# Nanobody variants against an Xre/MbcA/ParS-like antitoxin protein

The target was an antitoxin Xre/MbcA/ParS-like toxin-binding domain-containing protein from Limimaricola, possibly a single domain of it. Its site combined a helical surface rich in aromatic and aliphatic side chains, a basic loop, and a short strand near the C-terminus.

Target sequence: MNMEHGLLLDHCTEPDGSINARIMARALGIDISELRQAAPDQARLRETYSIISIVRPWARSASDTWSWYHGKRLARFGGLTPVAMVQAGRVEELKDFLQAGEALVTSWPPAPDMLAMPCDVRPAANS

Starting binder, a 119-residue nanobody (VHH): QVQLVESGGGLVQPGGSLRLSCAASGRTFDLTILNWVRQPPGKGLEWVSGIEGLFDTTTYADSVEGRFTIIRDNDKKMVYLQMTSLKTEDTAVYYCARTVGRTGTLDYEGQGTQVTVSS

A model of the two together, with the target as the first chain:
Amino acid sequence: MNMEHGLLLDHCTEPDGSINARIMARALGIDISELRQAAPDQARLRETYSIISIVRPWARSASDTWSWYHGKRLARFGGLTPVAMVQAGRVEELKDFLQAGEALVTSWPPAPDMLAMPCDVRPAANS
Amino acid sequence: QVQLVESGGGLVQPGGSLRLSCAASGRTFDLTILNWVRQPPGKGLEWVSGIEGLFDTTTYADSVEGRFTIIRDNDKKMVYLQMTSLKTEDTAVYYCARTVGRTGTLDYEGQGTQVTVSS
């Protein structure tokens, strides 16, 4: 569990559902102007927050999460980045894709020393 | 469910290079954590390297850090292990394995691919 992720991002939302951009930028470790450039209004900011909140628990850091959002080309979507997906109005497609992965790994990074793990490597069980 | 098939092994001299391939399939490939593990002659399986698909974060065993590079191509559903500066102790059957569950258990399905480093 990453305490930075849970505490800082949870503080971005107001009771009415709006996103405080200053708090969100701080939680992501970026300048507010960079966040505003990607998400210039509340609608885009809420969509950005919704995507970031899904993936943040899988990332090692807030800066990794932002780098992913801004720069990771997604092969499934023809090479669009997450930010490009959101700007194209395809946020629900992106959410569906990301949420399909939540059942696979809930504790990232998975880099405990795998040589010392109690259950090292096994043949795939009944498929 | 992801199905995994290894290839690319062979005989190579110490100091040489070799690239292993893992062909994968499955609807969740892009999100699956994939790994290389190996079994040296007469020894148990040991983990070599891993890569996740969302952030492309890579990890390596100390014994291969700086010499091996794990590479993922989500378009082709392939994972590779680029091996350089090979040593005789790298001789092993290499398997491609997926990480499953919260404990990080590694599952493999293929027959593996033999790498032999010998003069």
């Amino acid at each position: 569990m990453n305490m930075e992720h849970g505490l800082l991002l949870d503080h971005c939302t107001e009771p009415d559902g709006s996103i405080n951009a200053r708090i969100m930028a701080r939680a992501l470790g970026i300048d507010i102007s960079e966040l505003r450039q990607a998400a210039p209004d509340q609608a885009r900011l809420r969509e950005t927050y919704s995507i970031i909140s899904i993936v943040r628990p899988w990332a090692r850091s807030a800066s990794d999460t932002w780098s992913w959002y801004h720069g990771k080309r997604l092969a499934r979507f023809g090479g669009l980045t997450p930010v490009a997906m959101v700007q194209a109005g395809r946020v629900e497609e992106l959410k569906d894709f990301l949420q399909a992965g939540e059942a696979l790994v809930t504790s990232w990074p998975p880099a405990p020393d795998m040589l010392a793990m109690p259950c090292d490597v096994r043949p795939a069980a009944n498929s | 469910q992801v199905q995994l098939v290894e290839s690319g092994g062979g005989l190579v001299q110490p100091g040489g290079s070799l690239r292993l391939s893992c062909a994968a399939s499955g609807r969740t490939f892009d999100l699956t954590i994939l790994n290389w593990v190996r079994q040296p002659p007469g020894k148990g399986l040991e983990w070599v390297s891993g890569i996740e698909g969302l952030f492309d974060t890579t990890t390596y065993a100390d014994s291969v850090e700086g010499r091996f590079t794990i590479i993922r191509d989500n378009d082709k559903k392939m994972v590779y292990l680029q091996m350089t500066s090979l040593k005789t102790e790298d001789t092993a059957v290499y398997y491609c394995a997926r990480t499953v569950g919260r404990t990080g258990t590694l599952d493999y399905e293929g027959q593996g691919t033999q790498v032999t480093v010998s003069s």

All structures and changes in binding came from computation rather than experiment. Numbering runs sequentially along each chain, without an antibody scheme. Every mutation was in the binder, and each variant was built on and compared with the running best, initially the starting design.

## 1. Phe55Ile/Arg102Tyr/Tyr108Val

The predicted consequence of Phe55Ile/Arg102Tyr/Tyr108Val was greatly weakened binding. Binder Phe55 had nestled among target Val55, Trp58, Ala59 and Trp68, while Arg102 had met target Thr106 and Tyr108 had lain along the target strand. The variant could not be placed reliably. Shrinking two aromatic side chains may have cost packing, but no mutation was isolated.

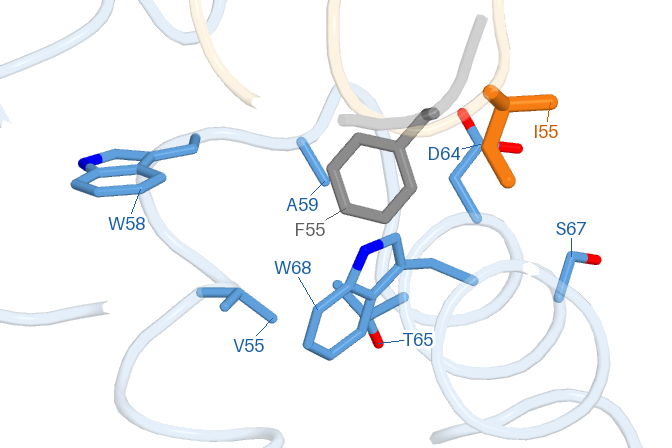
Phe55Ile near target Val55, Trp58, Ala59 and Trp68, with the old side chain gray, the new one orange and target residues blue. In every panel, a dashed line is a polar contact in that particular model; the text counts only contacts that most of the models share.

## 2. Glu52Phe

The sequence containing Glu52Phe was predicted to bind with essentially unchanged tightness. The new ring kept the glutamate's contact with target Trp108 and reached target Trp58, while binder Thr28 gained target Leu104. The extra packing brought no clear benefit, and the mutation was not kept.

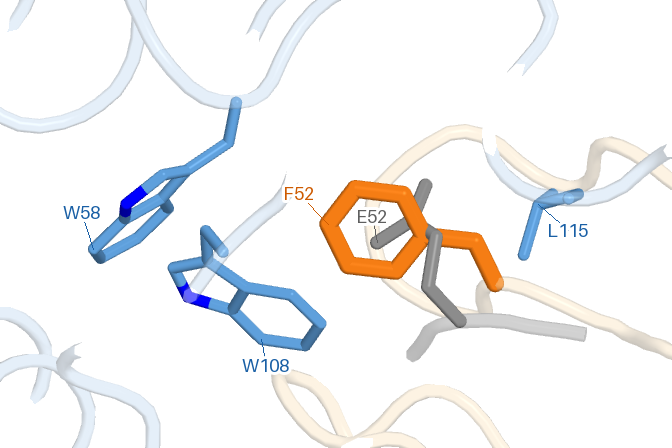
Glu52Phe beside target Trp58, Trp108 and Leu115.

## 3. Leu54Ala/Phe55Tyr/Arg102Tyr

The computed effect of Leu54Ala/Phe55Tyr/Arg102Tyr on binding was highly detrimental. Binder Leu54 had rested against target Trp68 and made a backbone hydrogen bond to it. No dependable pose emerged for the variant. Alanine removed nonpolar bulk and Tyr55 added a hydroxyl beside a hydrophobic patch; either could have hurt, as could Tyr102.

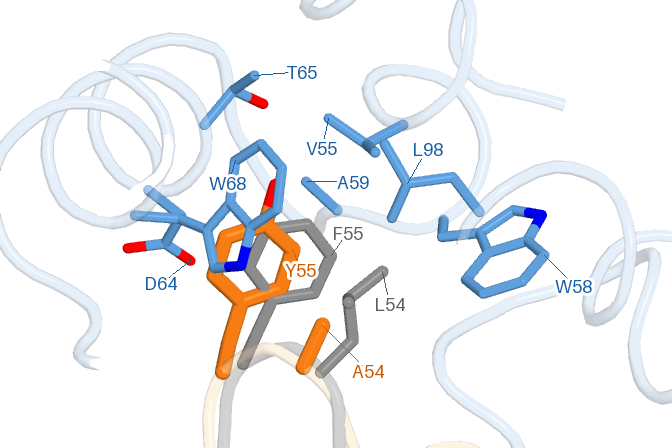
Phe55Tyr and Leu54Ala laid onto the earlier pose, near target Val55, Trp58 and Trp68.

## 4. Leu54Arg

The Leu54Arg variant was expected to bind far less strongly. Leucine had leaned on target Trp68, whereas the arginine variant had no trustworthy placement. This single mutation suggested that the nonpolar surroundings of binder position 54 accommodated a charge poorly.

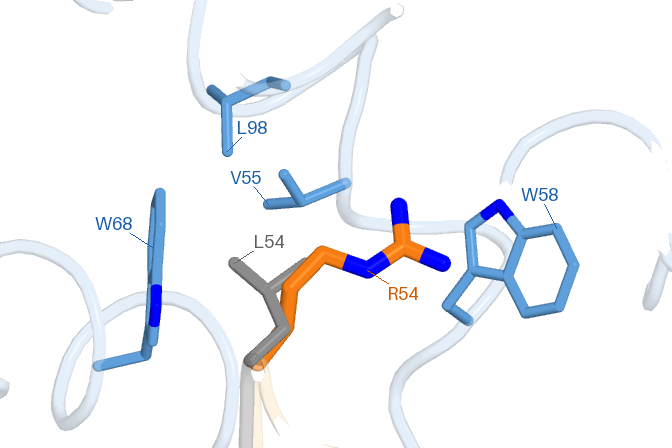
Leu54Arg among target Val55, Trp58, Trp68 and Leu98.

## 5. Glu52Val/Thr103Trp/Asp107Tyr

With Glu52Val/Thr103Trp/Asp107Tyr in place, modelled binding was much weaker than for the running best. Binder Glu52 had touched target Trp108, Thr103 had lacked a steady partner, and Asp107 had formed a salt bridge with target Arg122. The new pose was uncertain. Lost charge pairing, reduced reach at position 52 and added bulk at 103 were all possible causes.

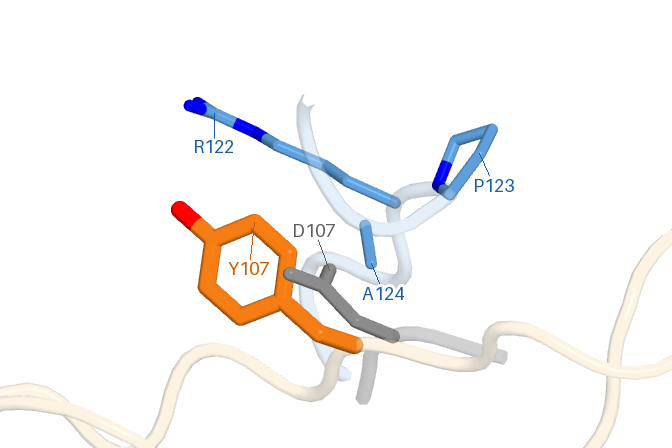
Asp107Tyr beside target Arg122, Pro123 and Ala124.

## 6. Asp30Val/Thr58Gln/Tyr108Val

Asp30Val/Thr58Gln/Tyr108Val resulted in weakened predicted binding. Binder Asp30 had contacted target Phe97, and Thr58 had made no lasting contact. Binder Tyr108 had covered target Val121, Arg122 and Pro123, with backbone hydrogen bonds to Arg122 and Ala124. Valine may have been too short to replace it, though the combined mutations and an unresolved pose left this open.

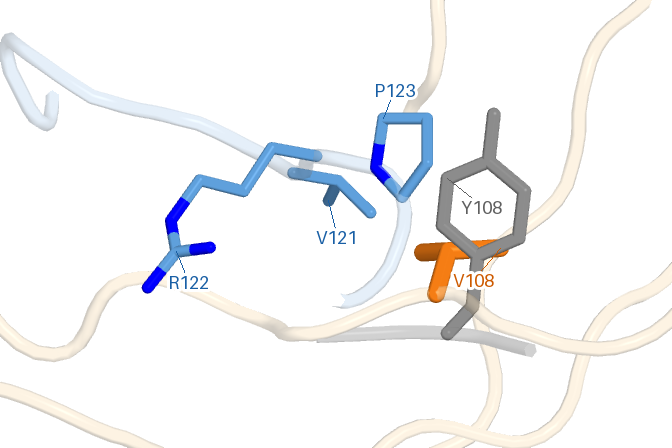
Tyr108Val laid onto the earlier pose, beside target Val121, Arg122 and Pro123.

## 7. Leu31Asp/Gly104Ala

The sequence containing Leu31Asp/Gly104Ala was computed to bind more loosely. Binder Leu31 had sat against target Phe97 and Gly101, while binder Gly104 had no consistent partner. The variant's contacts could not be assigned. A carboxylate on that nonpolar helix face was a plausible cause, although the alanine might also have restricted its loop.

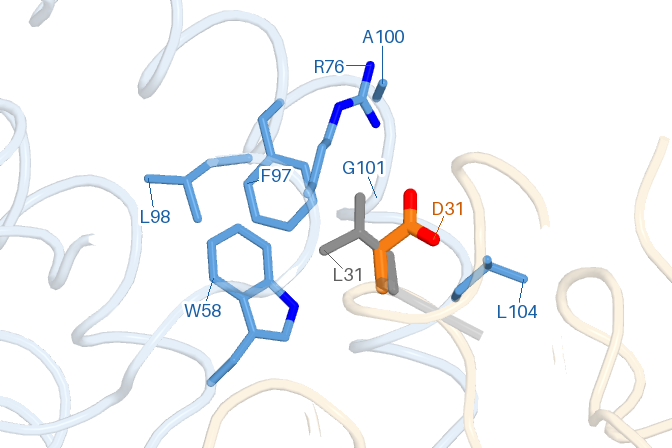
Leu31Asp near target Phe97, Gly101 and Leu104.

## 8. Thr57Tyr

The effect of Thr57Tyr on predicted binding was strongly favorable. Threonine had touched target Arg60 and Trp108. Tyrosine instead lay against target Ala59, Arg60 and Asp64, hydrogen bonding to Asp64 and the Arg60 backbone. A long ring with a polar tip apparently suited this polar edge of the hydrophobic patch. The variant became the running best.

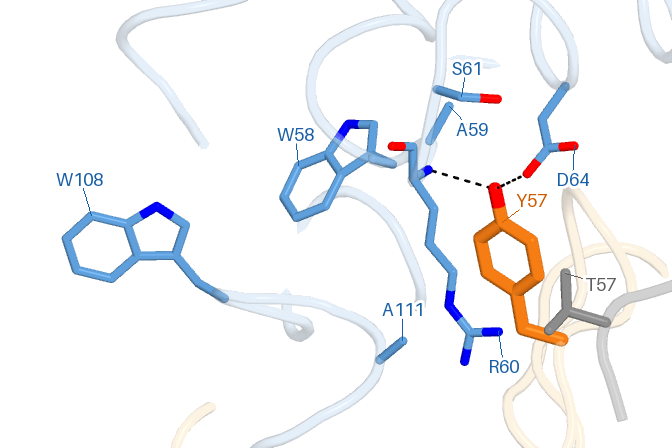
Thr57Tyr with target Ala59, Arg60, Asp64 and Trp108.

## 9. Tyr108Phe

The Tyr108Phe variant was expected to bind about as strongly as the running best. The pose shifted, and phenylalanine held none of tyrosine's strand contacts steadily. Binder Asp107 lost its salt bridge to target Arg122, while binder Asp30 and Leu106 gained target Ala75 and Leu115, respectively, perhaps in compensation. Tyrosine was retained.

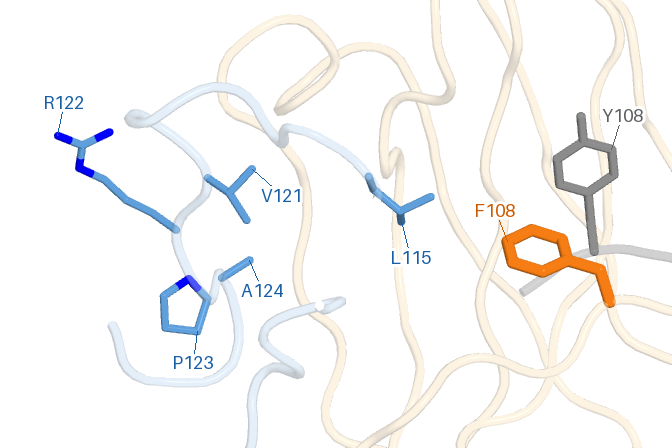
Tyr108Phe near target Val121, Arg122, Pro123 and Ala124.

## 10. Tyr57Arg

With Tyr57Arg in place, computed binding was about the same as for the running best. Arginine gave up tyrosine's hydrogen bonds and met target Trp108, close to the like charge of target Arg60. The binder moved, losing the backbone hydrogen bond from its Leu54 to target Trp68. New contacts from binder Asp30 to target Leu74 and Ala75 may have offset these costs. Tyr57 stayed.

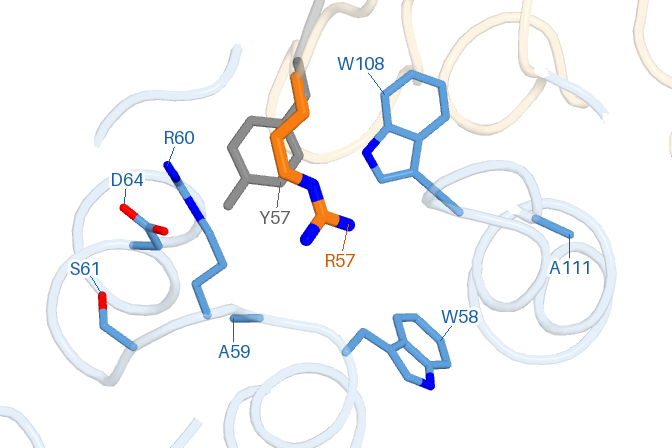
Tyr57Arg with target Arg60, Asp64 and Trp108.

## 11. Asp30Ile/Gly104Ile

The modelled consequence of Asp30Ile/Gly104Ile was weakened binding. Binder Ile30 still touched target Phe97 but lacked aspartate's hydrogen bond to the target Arg76 backbone. Binder position 104, which had only grazed target Met114, now met Val121 and paired its backbone with Asp120 and Arg122. The pose shifted, and among other exchanges binder Leu31 lost target Phe97 and binder Leu54 lost its bond to target Trp68. Gains along the strand apparently failed to repay losses elsewhere.

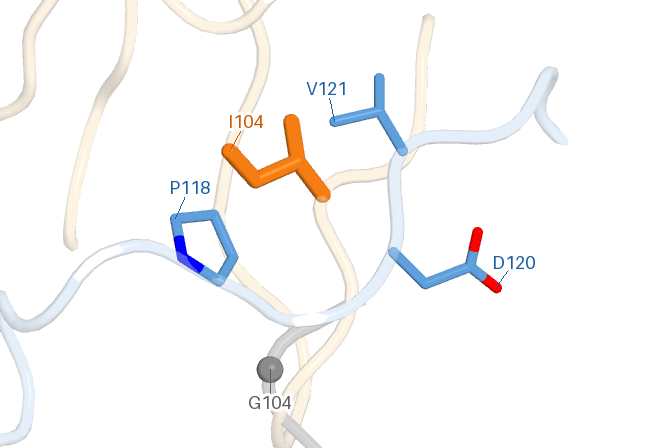
Gly104Ile near target Pro118, Asp120 and Val121, with the old binder laid onto the new pose.

## 12. Leu54Asp

The sequence containing Leu54Asp was predicted to bind far more loosely. In the running best, leucine was surrounded by target Val55, Trp58, Trp68 and Leu104; with aspartate, no convincing arrangement emerged. Both charge signs had now fared badly here, pointing to a need for hydrophobic packing.

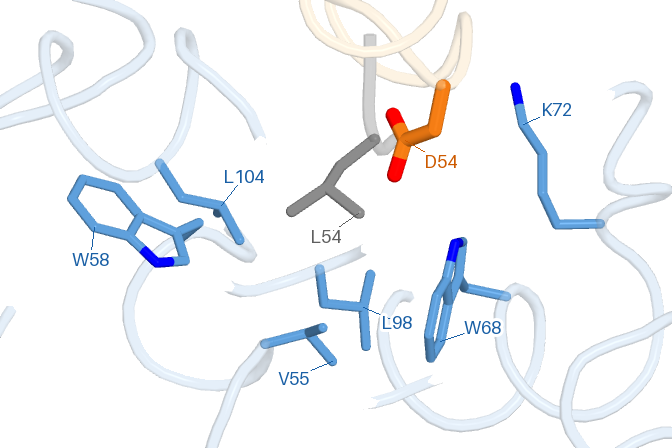
Leu54Asp laid onto the earlier pose, among target Val55, Trp58, Trp68 and Leu104.

## 13. Ile33Pro/Thr59Ser/Arg102Leu

The computed effect of Ile33Pro/Thr59Ser/Arg102Leu on binding was favorable. Binder Ile33 had brushed target Ser107 and Thr59 had contacted target Leu115; both replacements settled against target Trp108. Binder position 102 remained marginal. Binder Asp30 gained target Leu74 and Ala75, although Leu54 lost its hydrogen bond to target Trp68. Proline often sits well on aromatic rings, but its contribution was not isolated. All three mutations entered the running best.

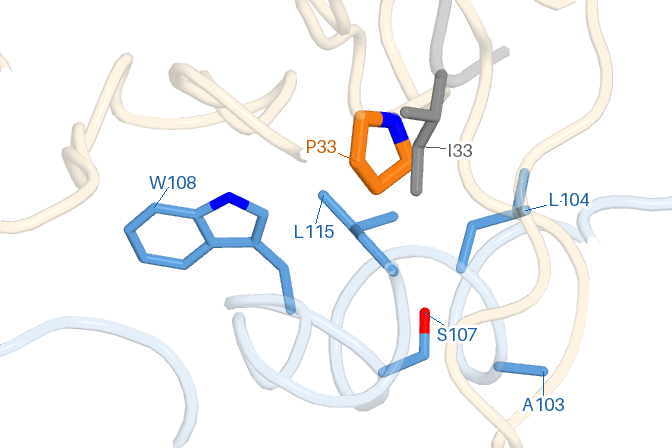
Ile33Pro near target Leu104, Ser107 and Trp108.

## 14. Gly101Phe

The Gly101Phe variant was expected to bind about as strongly as the running best. Glycine had scarcely reached target Ser107, whereas phenylalanine rested on target Ala103 and Ser107. These small residues may have offered the ring little burial. The mutation was not carried forward.

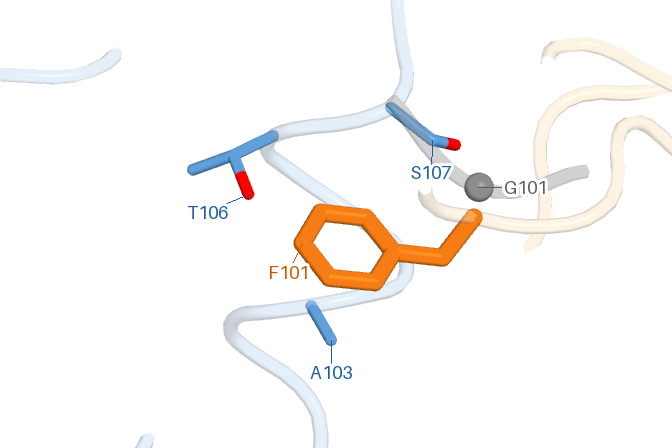
Gly101Phe beside target Ala103, Thr106 and Ser107.

## 15. Ser59Thr/Val100Arg

With Ser59Thr/Val100Arg in place, predicted binding was stronger than for the running best. The restored threonine traded serine's packing against target Trp108 for glancing contact with Trp108 and Leu115. Binder Arg100 skimmed target Pro123 and Ala124, where valine had skimmed Arg122. Binder Gly53 lost a backbone hydrogen bond to target Lys72, and binder Asp107 its salt bridge to target Arg122. The contacts did not explain the gain, but this variant became the running best.

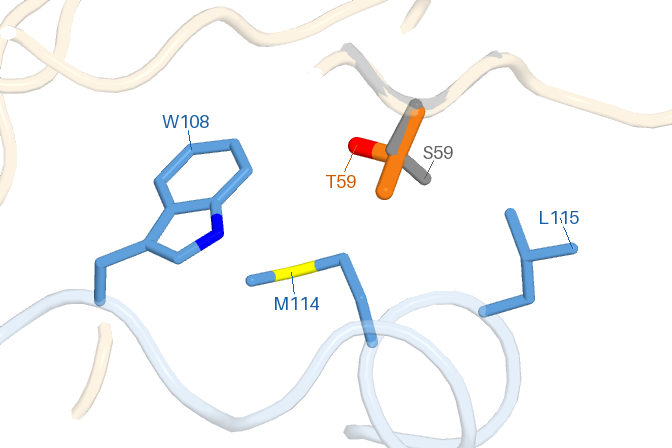
Ser59Thr near target Trp108, Met114 and Leu115, with the old binder laid onto the new pose.

## 16. Glu52Ile/Leu54Gln/Arg100Tyr

Glu52Ile/Leu54Gln/Arg100Tyr led to greatly weakened computed binding. Binder Glu52 had contacted target Trp108, Leu54 had fitted among target Val55, Trp58, Trp68 and Val105, and binder Arg100 had been peripheral. The variant could not be positioned with confidence. Polar glutamine at position 54 was the likeliest cause given the earlier single mutations, though the others may have contributed.

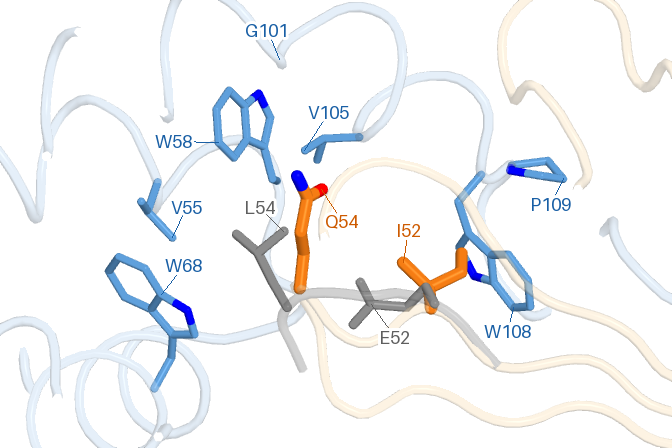
Leu54Gln and Glu52Ile laid onto the earlier pose, near target Trp58, Trp68, Val105 and Trp108.

## 17. Arg27Tyr/Tyr108Phe

The sequence containing Arg27Tyr/Tyr108Phe was modelled to bind with roughly unchanged tightness. Either residue at binder position 27 only brushed target Arg76 and Phe97. Binder Phe108 kept target Val121 and Arg122 but lost Pro123 and the backbone hydrogen bonds, and binder Leu106 lost its backbone pairing with target Arg122. The strand again seemed to tolerate some loosening. Neither mutation was kept.

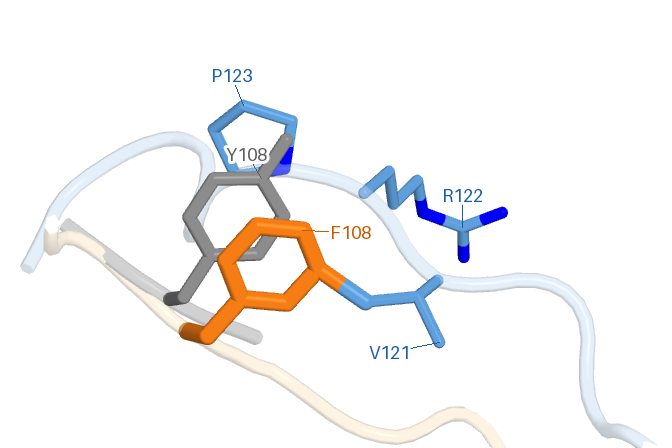
Tyr108Phe beside target Val121, Arg122 and Pro123.

## The overall best design

Variant 15 was the overall best, with far stronger predicted binding than the start and a confidently modelled interface. It carried Ile33Pro/Thr57Tyr/Val100Arg/Arg102Leu, position 59 having returned to threonine.

Final sequence: QVQLVESGGGLVQPGGSLRLSCAASGRTFDLTPLNWVRQPPGKGLEWVSGIEGLFDYTTYADSVEGRFTIIRDNDKKMVYLQMTSLKTEDTAVYYCARTRGLTGTLDYEGQGTQVTVSS

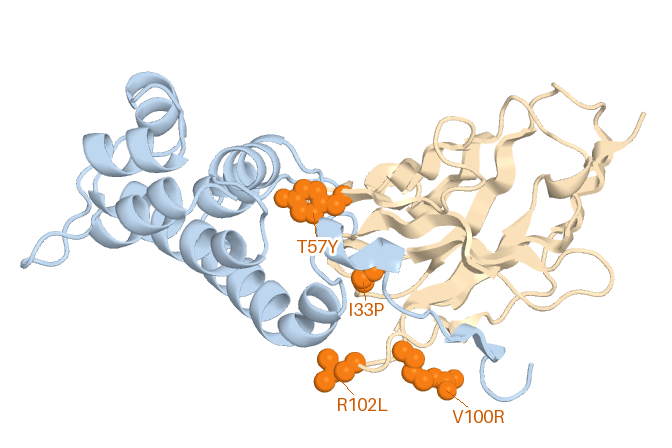
The whole final complex, with the target pale blue, the binder pale orange and side chains that differ from the start as orange spheres.

## What this target wants from a binder

The predictions favored a hydrophobic center, with binder Leu54 and Phe55 against target Val55, Trp58 and Trp68, and binder Leu31 on target Phe97. Only Leu54 was tested alone. Beside this center, binder Tyr57 gave the one large gain, combining packing with hydrogen bonds to target Arg60 and Asp64. Arginine did about as well, so side-chain reach may have mattered more than those particular bonds.

In the favored design, binder Pro33 and Glu52 met target Trp108, while binder Asp30, Asp56 and Asp75 engaged the basic loop, the last two through salt bridges to target Lys72 and Arg73. Binder Leu106 and Tyr108 paired with the target strand. Either tyrosine or phenylalanine served at 108, whereas valine appeared only in poorer combinations.

The predictions argued against charge at binder position 54 and, less certainly, against small or polar residues there or aspartate at 31. Extra contact alone was not enough: phenylalanine at binder position 52 or 101 added packing without improving predicted binding.